Changing an antibody Fv against ethanolamine kinase

A tryptophan set in a helix is the landmark of an aromatic-rich site on the target, an ethanolamine kinase from Percomorphaceae (the sequence may be one domain of it). The binder is an antibody Fv. All structures and binding outcomes here are computational estimates, and none has been measured.

Target sequence: MLIDFEYSSYNYRGFDFGNHFCEWMYDYTYNQWPFYKATQKNYPTREQQLHFIRTYLAQQRGHSDMSKDQTQEEEAMIIEANRYALASHFLWGLWSIIQAKISKIEFGYMDYAQCRFDGYLKLKKAFS

Starting Fv: VH: EVQLVESGGGLVQPGGSLRLSCAASGFILAMYYIHWVRQAPGKGLEWVASIIYLKGETYYADSVKGRFTISADTSKNTAYLQMNSLRAEDTAVYYCARESGLIPPLRPIAYWGQGTLVTVSS VL: DIQMTQSPSSLSASVGDRVTITCRASQSVGSLVAWYQQKPGKAPKLLIYSAYILQSGVPSRFSGSRSGTDFTLTISSLQPEDFATYYCQQSRTNPWTFGQGTKVEIK

Here is the predicted structure of the unmutated complex.
């Protein structure tokens, strides 16, 4: 299986959104083992995701969007972001297993890996 | 390219108010921890406040809590520091800064603006 | 809050010298300590993060190490552009506290 980690304009946007939506759930400044805190219900709601996407589109275009006919674009971006959120959970889960073996950083890598895989399964179930 | 540009500094009397702005470009401000860090003349760095807009979280140093408010306007990609009840000891260069965006748990402060001077003097 | 105590507060050194700066955390921060360089009138610049890892674009003469709650920044062969003030910072928990700084001056 080939996983393309090299960036393109399409891949960056979808993964950036999906990964950052996942990051709503995690506090890495937690000062007790495993040195993160997960709050699954903090994953953004559809309305929060739309607000974020509309803000991004407004910034990228340099002014307020005059047309509300970009609803199809917004819906496609939500779908794309949530698909990449699944990829984010899976990739960071696998990454965390590797870090548990090799990292010098004091962090609950195996605990975090399980947390990300659990997040993957929960989010995947929400799509079905 | 990541850029942070502070503005709004100046001379203000004790008890006064001032609002600092931090205009961000090259990234979506709402996605990252944004920090205000100050440095009094001839002194070291002091963390002041942080915001992560997407999480709805703000943090303040005890020395400024209740007097300063950090906020963001995501439509302008700009963070703000509203400073009220200013004191002489608030005199400093105020830096706006962004966390690295590195993978967990690595979030050092990696990007800094050039700073804006606030002078609180009678 | 976690206090970060740097030593020395200042030092004088010559070009080519090996320079060592230390920073002690008041409680465990794991390896989540960063080092910054600041020149007069300029913003700080990140040198090292996670105690050990060199930031992209930073010369290899800079290195970091950790022993428990003690952290060390080392400059293996001091260069003219390295005369500056250096700060440590913990990034384990809020508030992200800084050390008081170490000024490296020309001897």
């Amino acid at each position: 299986m080939l996983i393309d980690f090299e960036y393109s304009s399409y891949n960056y946007r979808g993964f950036d959104f999906g990964n950052h939506f996942c990051e709503w759930m995690y506090d890495y400044t937690y000062n007790q083992w495993p040195f993160y805190k997960a709050t699954q219900k903090n994953y953004p709601t559809r309305e929060q995701q739309l607000h974020f996407i509309r803000t991004y589109l407004a910034q990228q275009r340099g002014h307020s969007d005059m047309s509300k006919d970009q609803t199809q674009e917004e819906e496609a971006m939500i779908i794309e972001a949530n698909r990449y959120a699944l990829a984010s959970h899976f990739l960071w889960g696998l990454w965390s297993i590797i870090q548990a073996k090799i990292s010098k950083i004091e962090f609950g890598y195996m605990d975090y890996a399980q947390c990300r895989f659990d997040g993957y399964l929960k989010l995947k179930k929400a799509f079905s | 390219e990541v850029q942070l540009v502070e503005s709004g500094g100046g001379l203000v009397q004790p008890g006064g108010s001032l609002r600092l702005s931090c205009a961000a470009s090259g990234f979506i401000l709402a996605m990252y921890y944004i920090h205000w860090v100050r440095q009094a003349p001839g002194k070291g760095l002091e963390w002041v406040a942080s915001i992560i807009y997407l999480k709805g979280e703000t943090y303040y140093a005890d020395s400024v809590k209740g007097r300063f408010t950090i906020s963001a306007d995501t439509s302008k990609n700009t963070a703000y520091l509203q400073m009220n009840s200013l004191r002489a000891e608030d005199t400093a260069v105020y830096y706006c800064a962004r966390e690295s965006g590195l993978i967990p748990p690595l979030r050092p402060i990696a990007y800094w603006g050039q700073g804006t001077l606030v002078t609180v003097s009678s | 809050d976690i206090q970060m105590t740097q030593s020395p507060s200042s030092l004088s050194a010559s070009v080519g010298d090996r320079v060592t700066i230390t920073c002690r955390a008041s409680q465990s921060v794991g390896s989540l300590v960063a080092w910054y360089q600041q020149k007069p009138g300029k913003a700080p610049k990140l040198l090292i993060y996670s105690a050990y890892i060199l930031q992209s674009g930073v010369p290899s003469r800079f290195s970091g190490s950790r022993s428990g709650t003690d952290f060390t920044l080392t400059i293996s062969s001091l260069q003219p552009e390295d005369f500056a003030t250096y700060y440590c910072q913990q990034s384990r928990t809020n508030p992200w506290t800084f050390g008081q700084g170490t000024k490296v001056e020309i001897k």

Binder residues carry the prefix H: for the heavy chain or L: for the light chain, while target residues, such as that tryptophan, W95, have no prefix. Numbering is sequential along each chain, not by an antibody scheme. Each candidate is made from, and compared with, the best design so far, called the parent sequence.

At the start, CDR-H3 lies against W95, W92, Y28, I105, F107 and Y112. CDR-H1 and CDR-H2 cover a second patch around H20, W24 and F52, and the light chain meets the target loop that carries K104, I105 and E106.

1. The first candidate changes S to D at position L:28, in CDR-L1, and computed binding goes down. The serine only grazes E106, and with aspartate the Fv cannot be placed reliably on the target. Repulsion between neighbouring carboxylates is a plausible cause. The starting Fv remains the parent sequence.

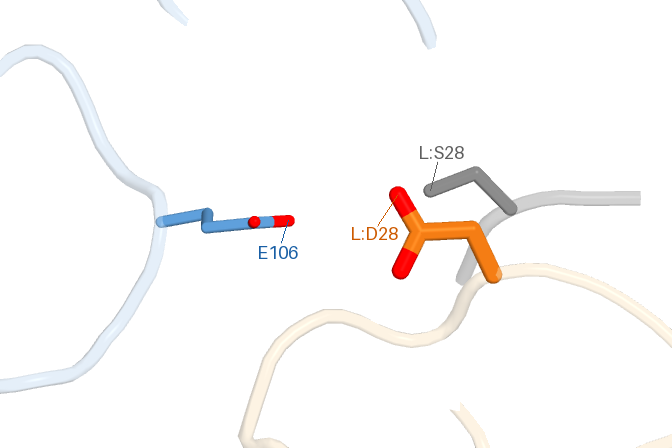
S to D at position L:28 is shown beside E106, with the old side chain gray, the new one orange and the target blue. Only one of the repeated predictions is pictured each time, with dashes for its possible hydrogen bonds; the description keeps to bonds found in a majority of the models.

2. Changing P to M at position H:105, in CDR-H3, brings a predicted gain. Proline rests against I105 and F107, whereas methionine keeps F107 and trades I105 for Y28 and Y109. Its long, flexible, nonpolar side chain probably fits among these rings better than compact proline can. Nearby, H:P104 picks up W92, while L:R92 leaves F35. The change is carried forward.

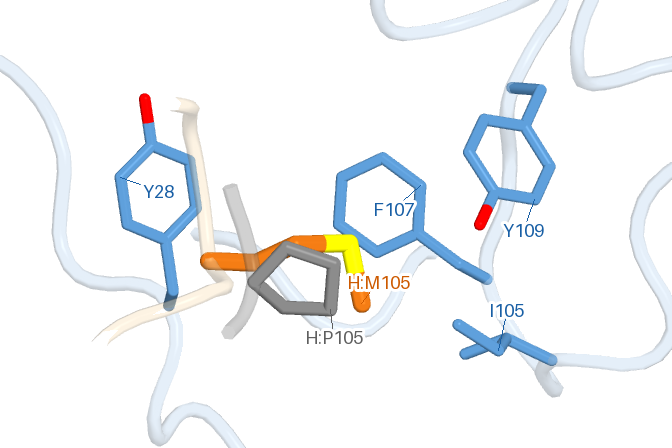
P to M at position H:105 is shown with target residues Y28, I105, F107 and Y109.

3. This candidate combines M to N at position H:31, in CDR-H1, with P to F at position H:104 and M to V at position H:105, in CDR-H3. The predicted loss is large. In the parent sequence, H:M31 touches F17, H20 and F52, H:P104 touches Y28, W92 and Y112, and H:M105 sits among its aromatic partners. The candidate has no dependable pose. Polar asparagine, bulky phenylalanine or short valine could each spoil the fit, and none is kept.

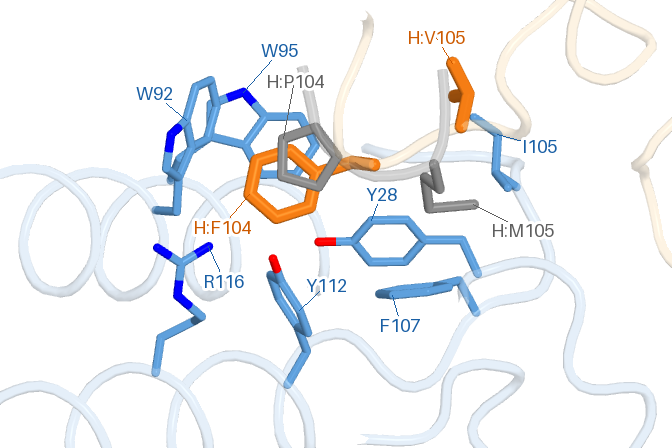
P to F at position H:104 and M to V at position H:105 appear among target residues including Y28, W92, W95 and F107.

4. With L to Y at position H:54, in CDR-H2, plus P to R at position H:104 and L to Y at position H:106, in CDR-H3, predicted affinity is higher. H:Y54 keeps leucine's contacts with W24 and F52 and adds H20. H:R104 gives up W92 and Y112, stays on Y28 and brings a positive charge alongside E23. Where leucine only skimmed W95 and I105, H:Y106 lies against both and hydrogen-bonds to Y109. The pose shifts, so that H:M105 also reaches W95 and Y112, and H:R107 exchanges its salt bridge with E23 for contact with T29. Broader packing may explain the gain, though no single change can be credited. All three enter the parent sequence.

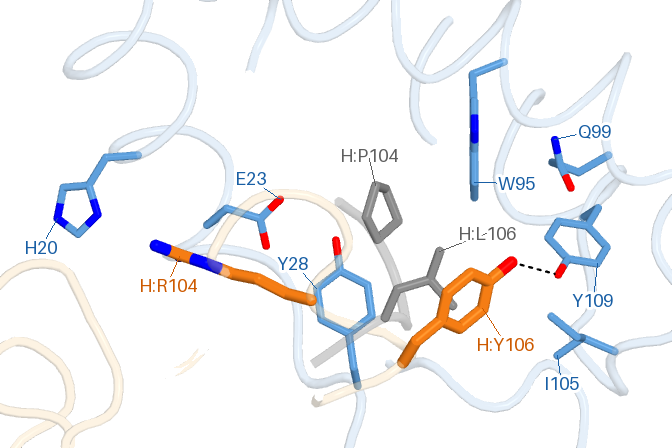
P to R at position H:104 and L to Y at position H:106 are shown near target E23, Y28, W95, I105 and Y109, with the old binder laid onto the new pose.

5. The modelled interaction gets much weaker with Y to M at position H:54 and Y to L at position H:106. These changes remove one ring from H20, W24 and F52 and another from W95, I105 and Y109. No trustworthy pose emerges, so the idea that flat aromatic faces suit these surfaces better than aliphatic chains is only an inference. Both tyrosines stay.

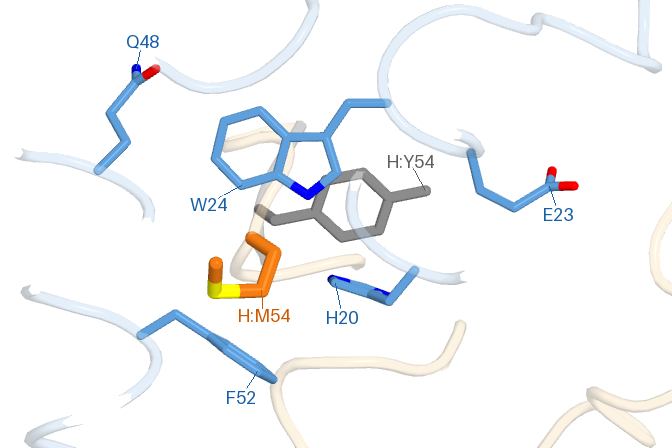
Y to M at position H:54 is shown with target residues H20, E23, W24, Q48 and F52.

6. A single change in CDR-L1, S to D at position L:31, sends computed binding sharply down. Serine brushes I105 and E106, and the aspartate version finds no convincing placement. As in candidate 1, a new negative charge near E106 is the likely problem, which suggests that even marginal contacts can be sensitive to charge. The parent sequence is unchanged.

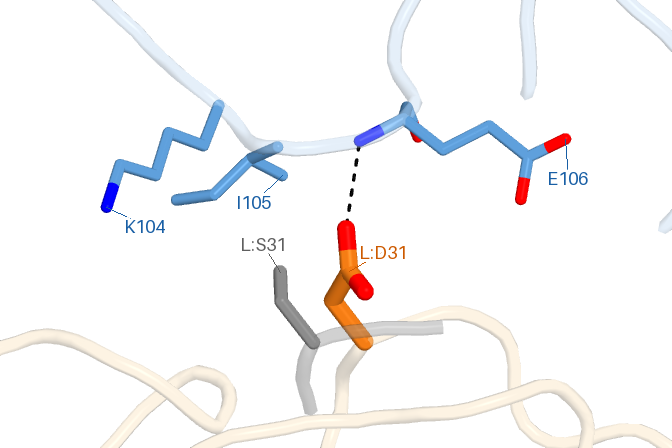
S to D at position L:31 appears beside target residues K104, I105 and E106.

7. Here R to M at position H:104 and Y to F at position H:111, both in CDR-H3, join Y to D at position L:52, in CDR-L2. Predicted affinity is far lower. In the parent sequence, H:R104 meets E23 and Y28, H:Y111 hydrogen-bonds to E6, and L:Y52 leans on K104. The changes remove a positive charge, a hydroxyl and a ring, but the new pose is too uncertain to show which matters. All are discarded.

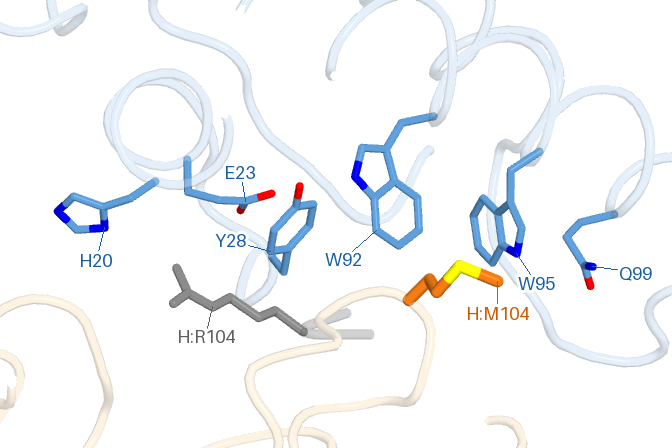
R to M at position H:104 is shown near target E23, Y28, W92 and W95, with the candidate laid onto the earlier pose.

8. A predicted loss follows from A to I at position H:30, in CDR-H1, together with Y to F at position H:54 and R to K at position H:104. Isoleucine keeps alanine's contact with F52 and adds T55, while phenylalanine and lysine touch the same residues as their predecessors. Elsewhere, H:I28 loses F17. These small differences do not readily explain the outcome, and the parent sequence stands.

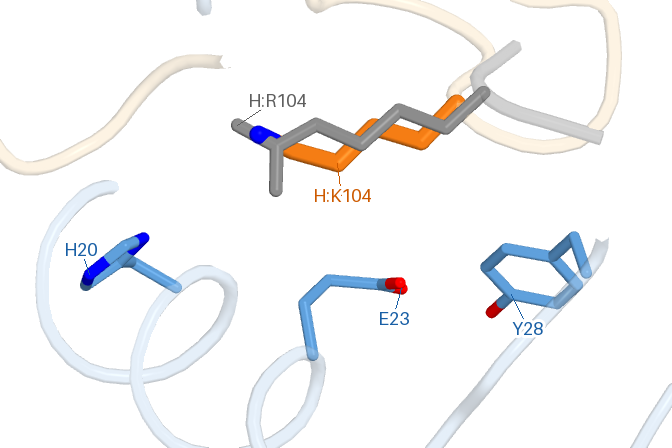
R to K at position H:104 is shown with target residues H20, E23 and Y28.

9. Pairing L to E at position H:102, in CDR-H3, with G to I at position L:30, in CDR-L1, makes the modelled interaction much stronger. H:L102 lies at the fringe of I3, D4 and W92, and glutamate retains only a faint touch on W92. Glycine offers E106 almost nothing, whereas L:I30 settles against both F35 and E106, plausibly filling empty space. Across the interface, H:I28 and H:M31 gain contact with Y12, including a backbone hydrogen bond from H:I28, while H:R107 leaves T29. The contacts point toward the isoleucine, but its effect is not isolated. Both changes are kept.

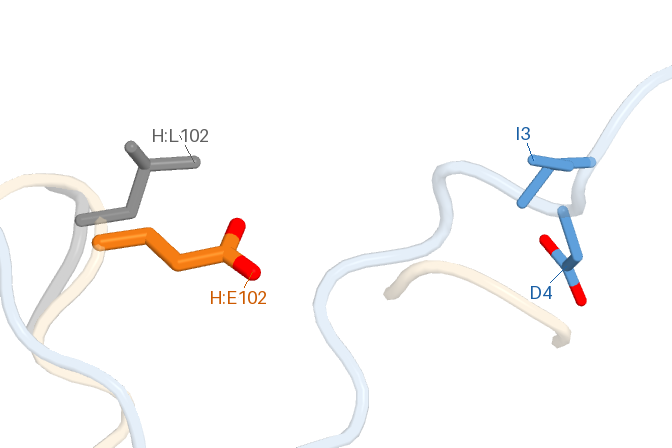
L to E at position H:102 appears with target residues I3 and D4.

10. This candidate carries G to W at position H:26, in CDR-H1, Y to L at position H:106 and Y to W at position L:52. Computed binding goes down steeply. Glycine just reaches Y10, and H:W26 finds no lasting partner. H:L106 holds I105 but loses W95 and the hydrogen bond to Y109. L:W52 keeps K104 and adds I105, and H:I28 gains F52, so new contacts alone do not ensure a predicted gain. Either the added bulk or the missing ring could be responsible, and the candidate is dropped.

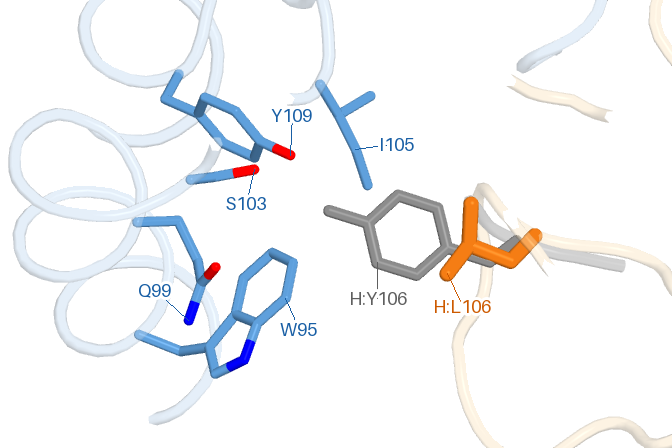
Y to L at position H:106 is shown with target residues W95, Q99, S103, I105 and Y109.

11. After Y to M at position H:32, in CDR-H1, and Y to F at position H:106, predicted affinity is about the same. H:Y32 only skims Y12, and methionine makes no consistent contact. H:F106 keeps I105 but loses W95 and Y109, just as leucine does in candidate 10, so those lost contacts alone cannot explain that result. The ring may matter more than its hydroxyl. Compensation is also possible, since H:R107 regains its salt bridge with E23 and L:Y52 reaches I105, although H:I103 leaves W92. The parent sequence is retained.

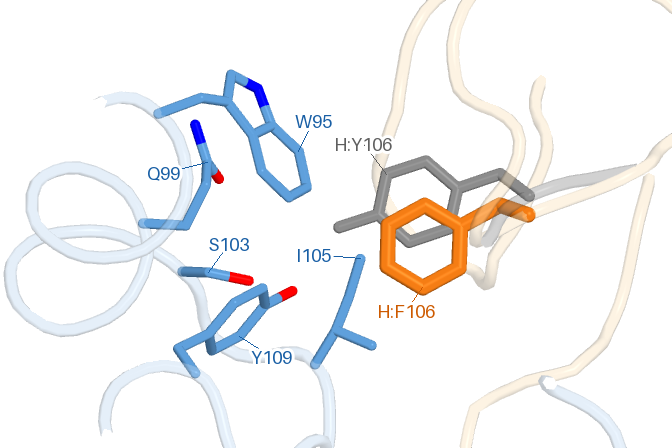
Y to F at position H:106 is shown with target residues W95, Q99, S103, I105 and Y109.

12. Changing K to T at position H:55, in CDR-H2, and R to I at position H:104 makes the modelled interaction weaker. Lysine hydrogen-bonds to the backbone of Y26, while the shorter threonine has no stable contact. H:I104 keeps E23 and Y28 and adds W92 and Y112, but offers E23 no countercharge. H:R107 bridges to E23 and L:R92 meets F35, yet H:I28 and H:M31 let go of Y12. The lost polar interactions may outweigh the extra packing. Neither change is adopted.

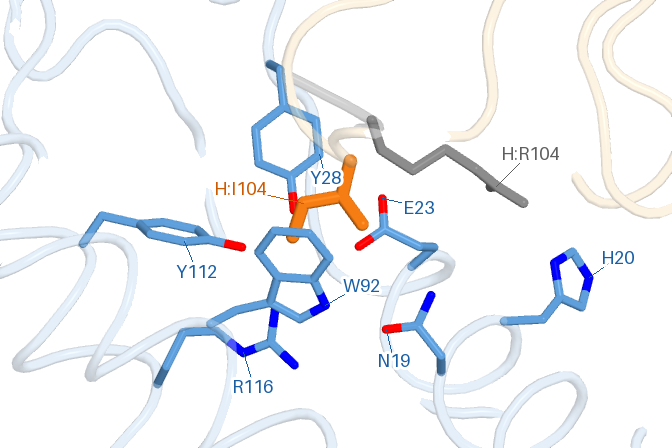
R to I at position H:104 appears among target residues including E23, Y28, W92 and Y112.

13. Computed binding goes up with I to L at position H:28, in CDR-H1, and L to N at position L:32, in CDR-L1. H:L28 preserves the backbone hydrogen bond to Y12 and the packing with Y12 and Y56, and it adds T55, perhaps because it branches farther from the backbone. Neither residue at L:32 engages the target steadily, so any effect there is probably indirect. L:S31 and L:Y52 close in on I105, and the L:R92 hydrogen bond moves from the backbone of N31 to that of Y30. Meanwhile H:N77 loses its bond to Q59 and H:R104 leaves Y28. Both changes pass into the parent sequence.

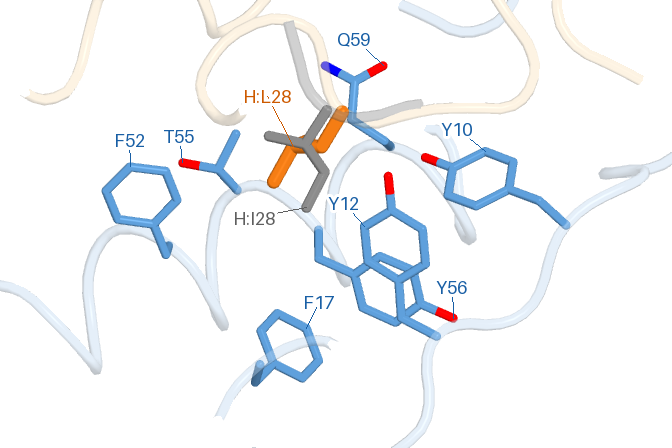
I to L at position H:28 is shown with target residues including Y12, F52, T55 and Y56.

14. Together, I to L at position H:103 and M to F at position H:105, in CDR-H3, and I to G at position L:30 produce a large predicted loss. H:L103 keeps W92 but misses W95. H:F105 retains methionine's partners except Y109, and L:G30 gives up F35 and hardly reaches E106. H:L28 also loses T55, and L:R92 its bond to Y30. Packing thins at every changed position, so the cause may be shared. The changes are not kept.

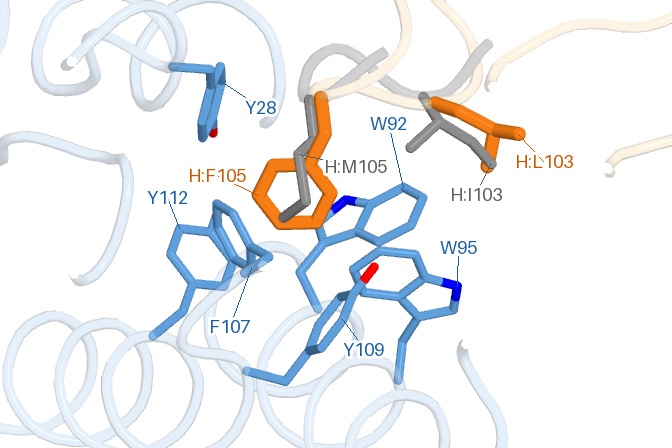
M to F at position H:105 and I to L at position H:103 are shown with target residues Y28, W92, W95, F107, Y109 and Y112.

The best design overall is candidate 13, which also inherits the changes of candidates 2, 4 and 9. Its interface is modelled with confidence, and its predicted affinity is far higher than that of the starting Fv.

Final Fv: VH: EVQLVESGGGLVQPGGSLRLSCAASGFLLAMYYIHWVRQAPGKGLEWVASIIYYKGETYYADSVKGRFTISADTSKNTAYLQMNSLRAEDTAVYYCARESGEIRMYRPIAYWGQGTLVTVSS VL: DIQMTQSPSSLSASVGDRVTITCRASQSVISNVAWYQQKPGKAPKLLIYSAYILQSGVPSRFSGSRSGTDFTLTISSLQPEDFATYYCQQSRTNPWTFGQGTKVEIK

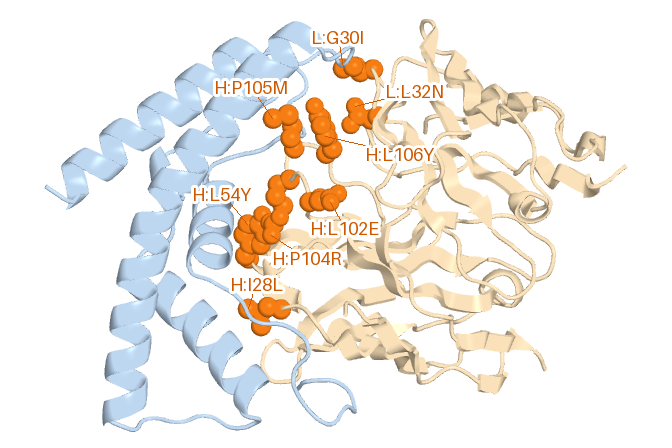
The whole final complex shows the target in pale blue and the binder in pale orange, with side chains that differ from the start as orange spheres.

Against this target, the predictions favor a CDR-H3 that fits the aromatic cluster around W95. Flexible, nonpolar methionine at H:105 has the most direct support, as the only predicted gain from a lone change. The other favored residues are inferred from combined changes: isoleucine at H:103 across W92 and W95, arginine at H:104 beside E23, and an aromatic ring at H:106 against I105, whose hydroxyl appears dispensable.

Around that core, they favor tyrosine at H:54 against H20, W24 and F52, lysine at H:55 to reach the Y26 backbone, and nonpolar leucine and methionine at H:28 and H:31 next to Y12. On the light chain, the preferred arrangement has isoleucine at L:30 against F35, tyrosine at L:52 along K104 and I105, and a salt bridge from the unchanged framework residue L:R66 to E106. The predictions argue against aspartate near E106 and, less directly, against aliphatic replacements for the rings at H:54 and H:106 or shorter side chains at H:105, H:55 and L:30.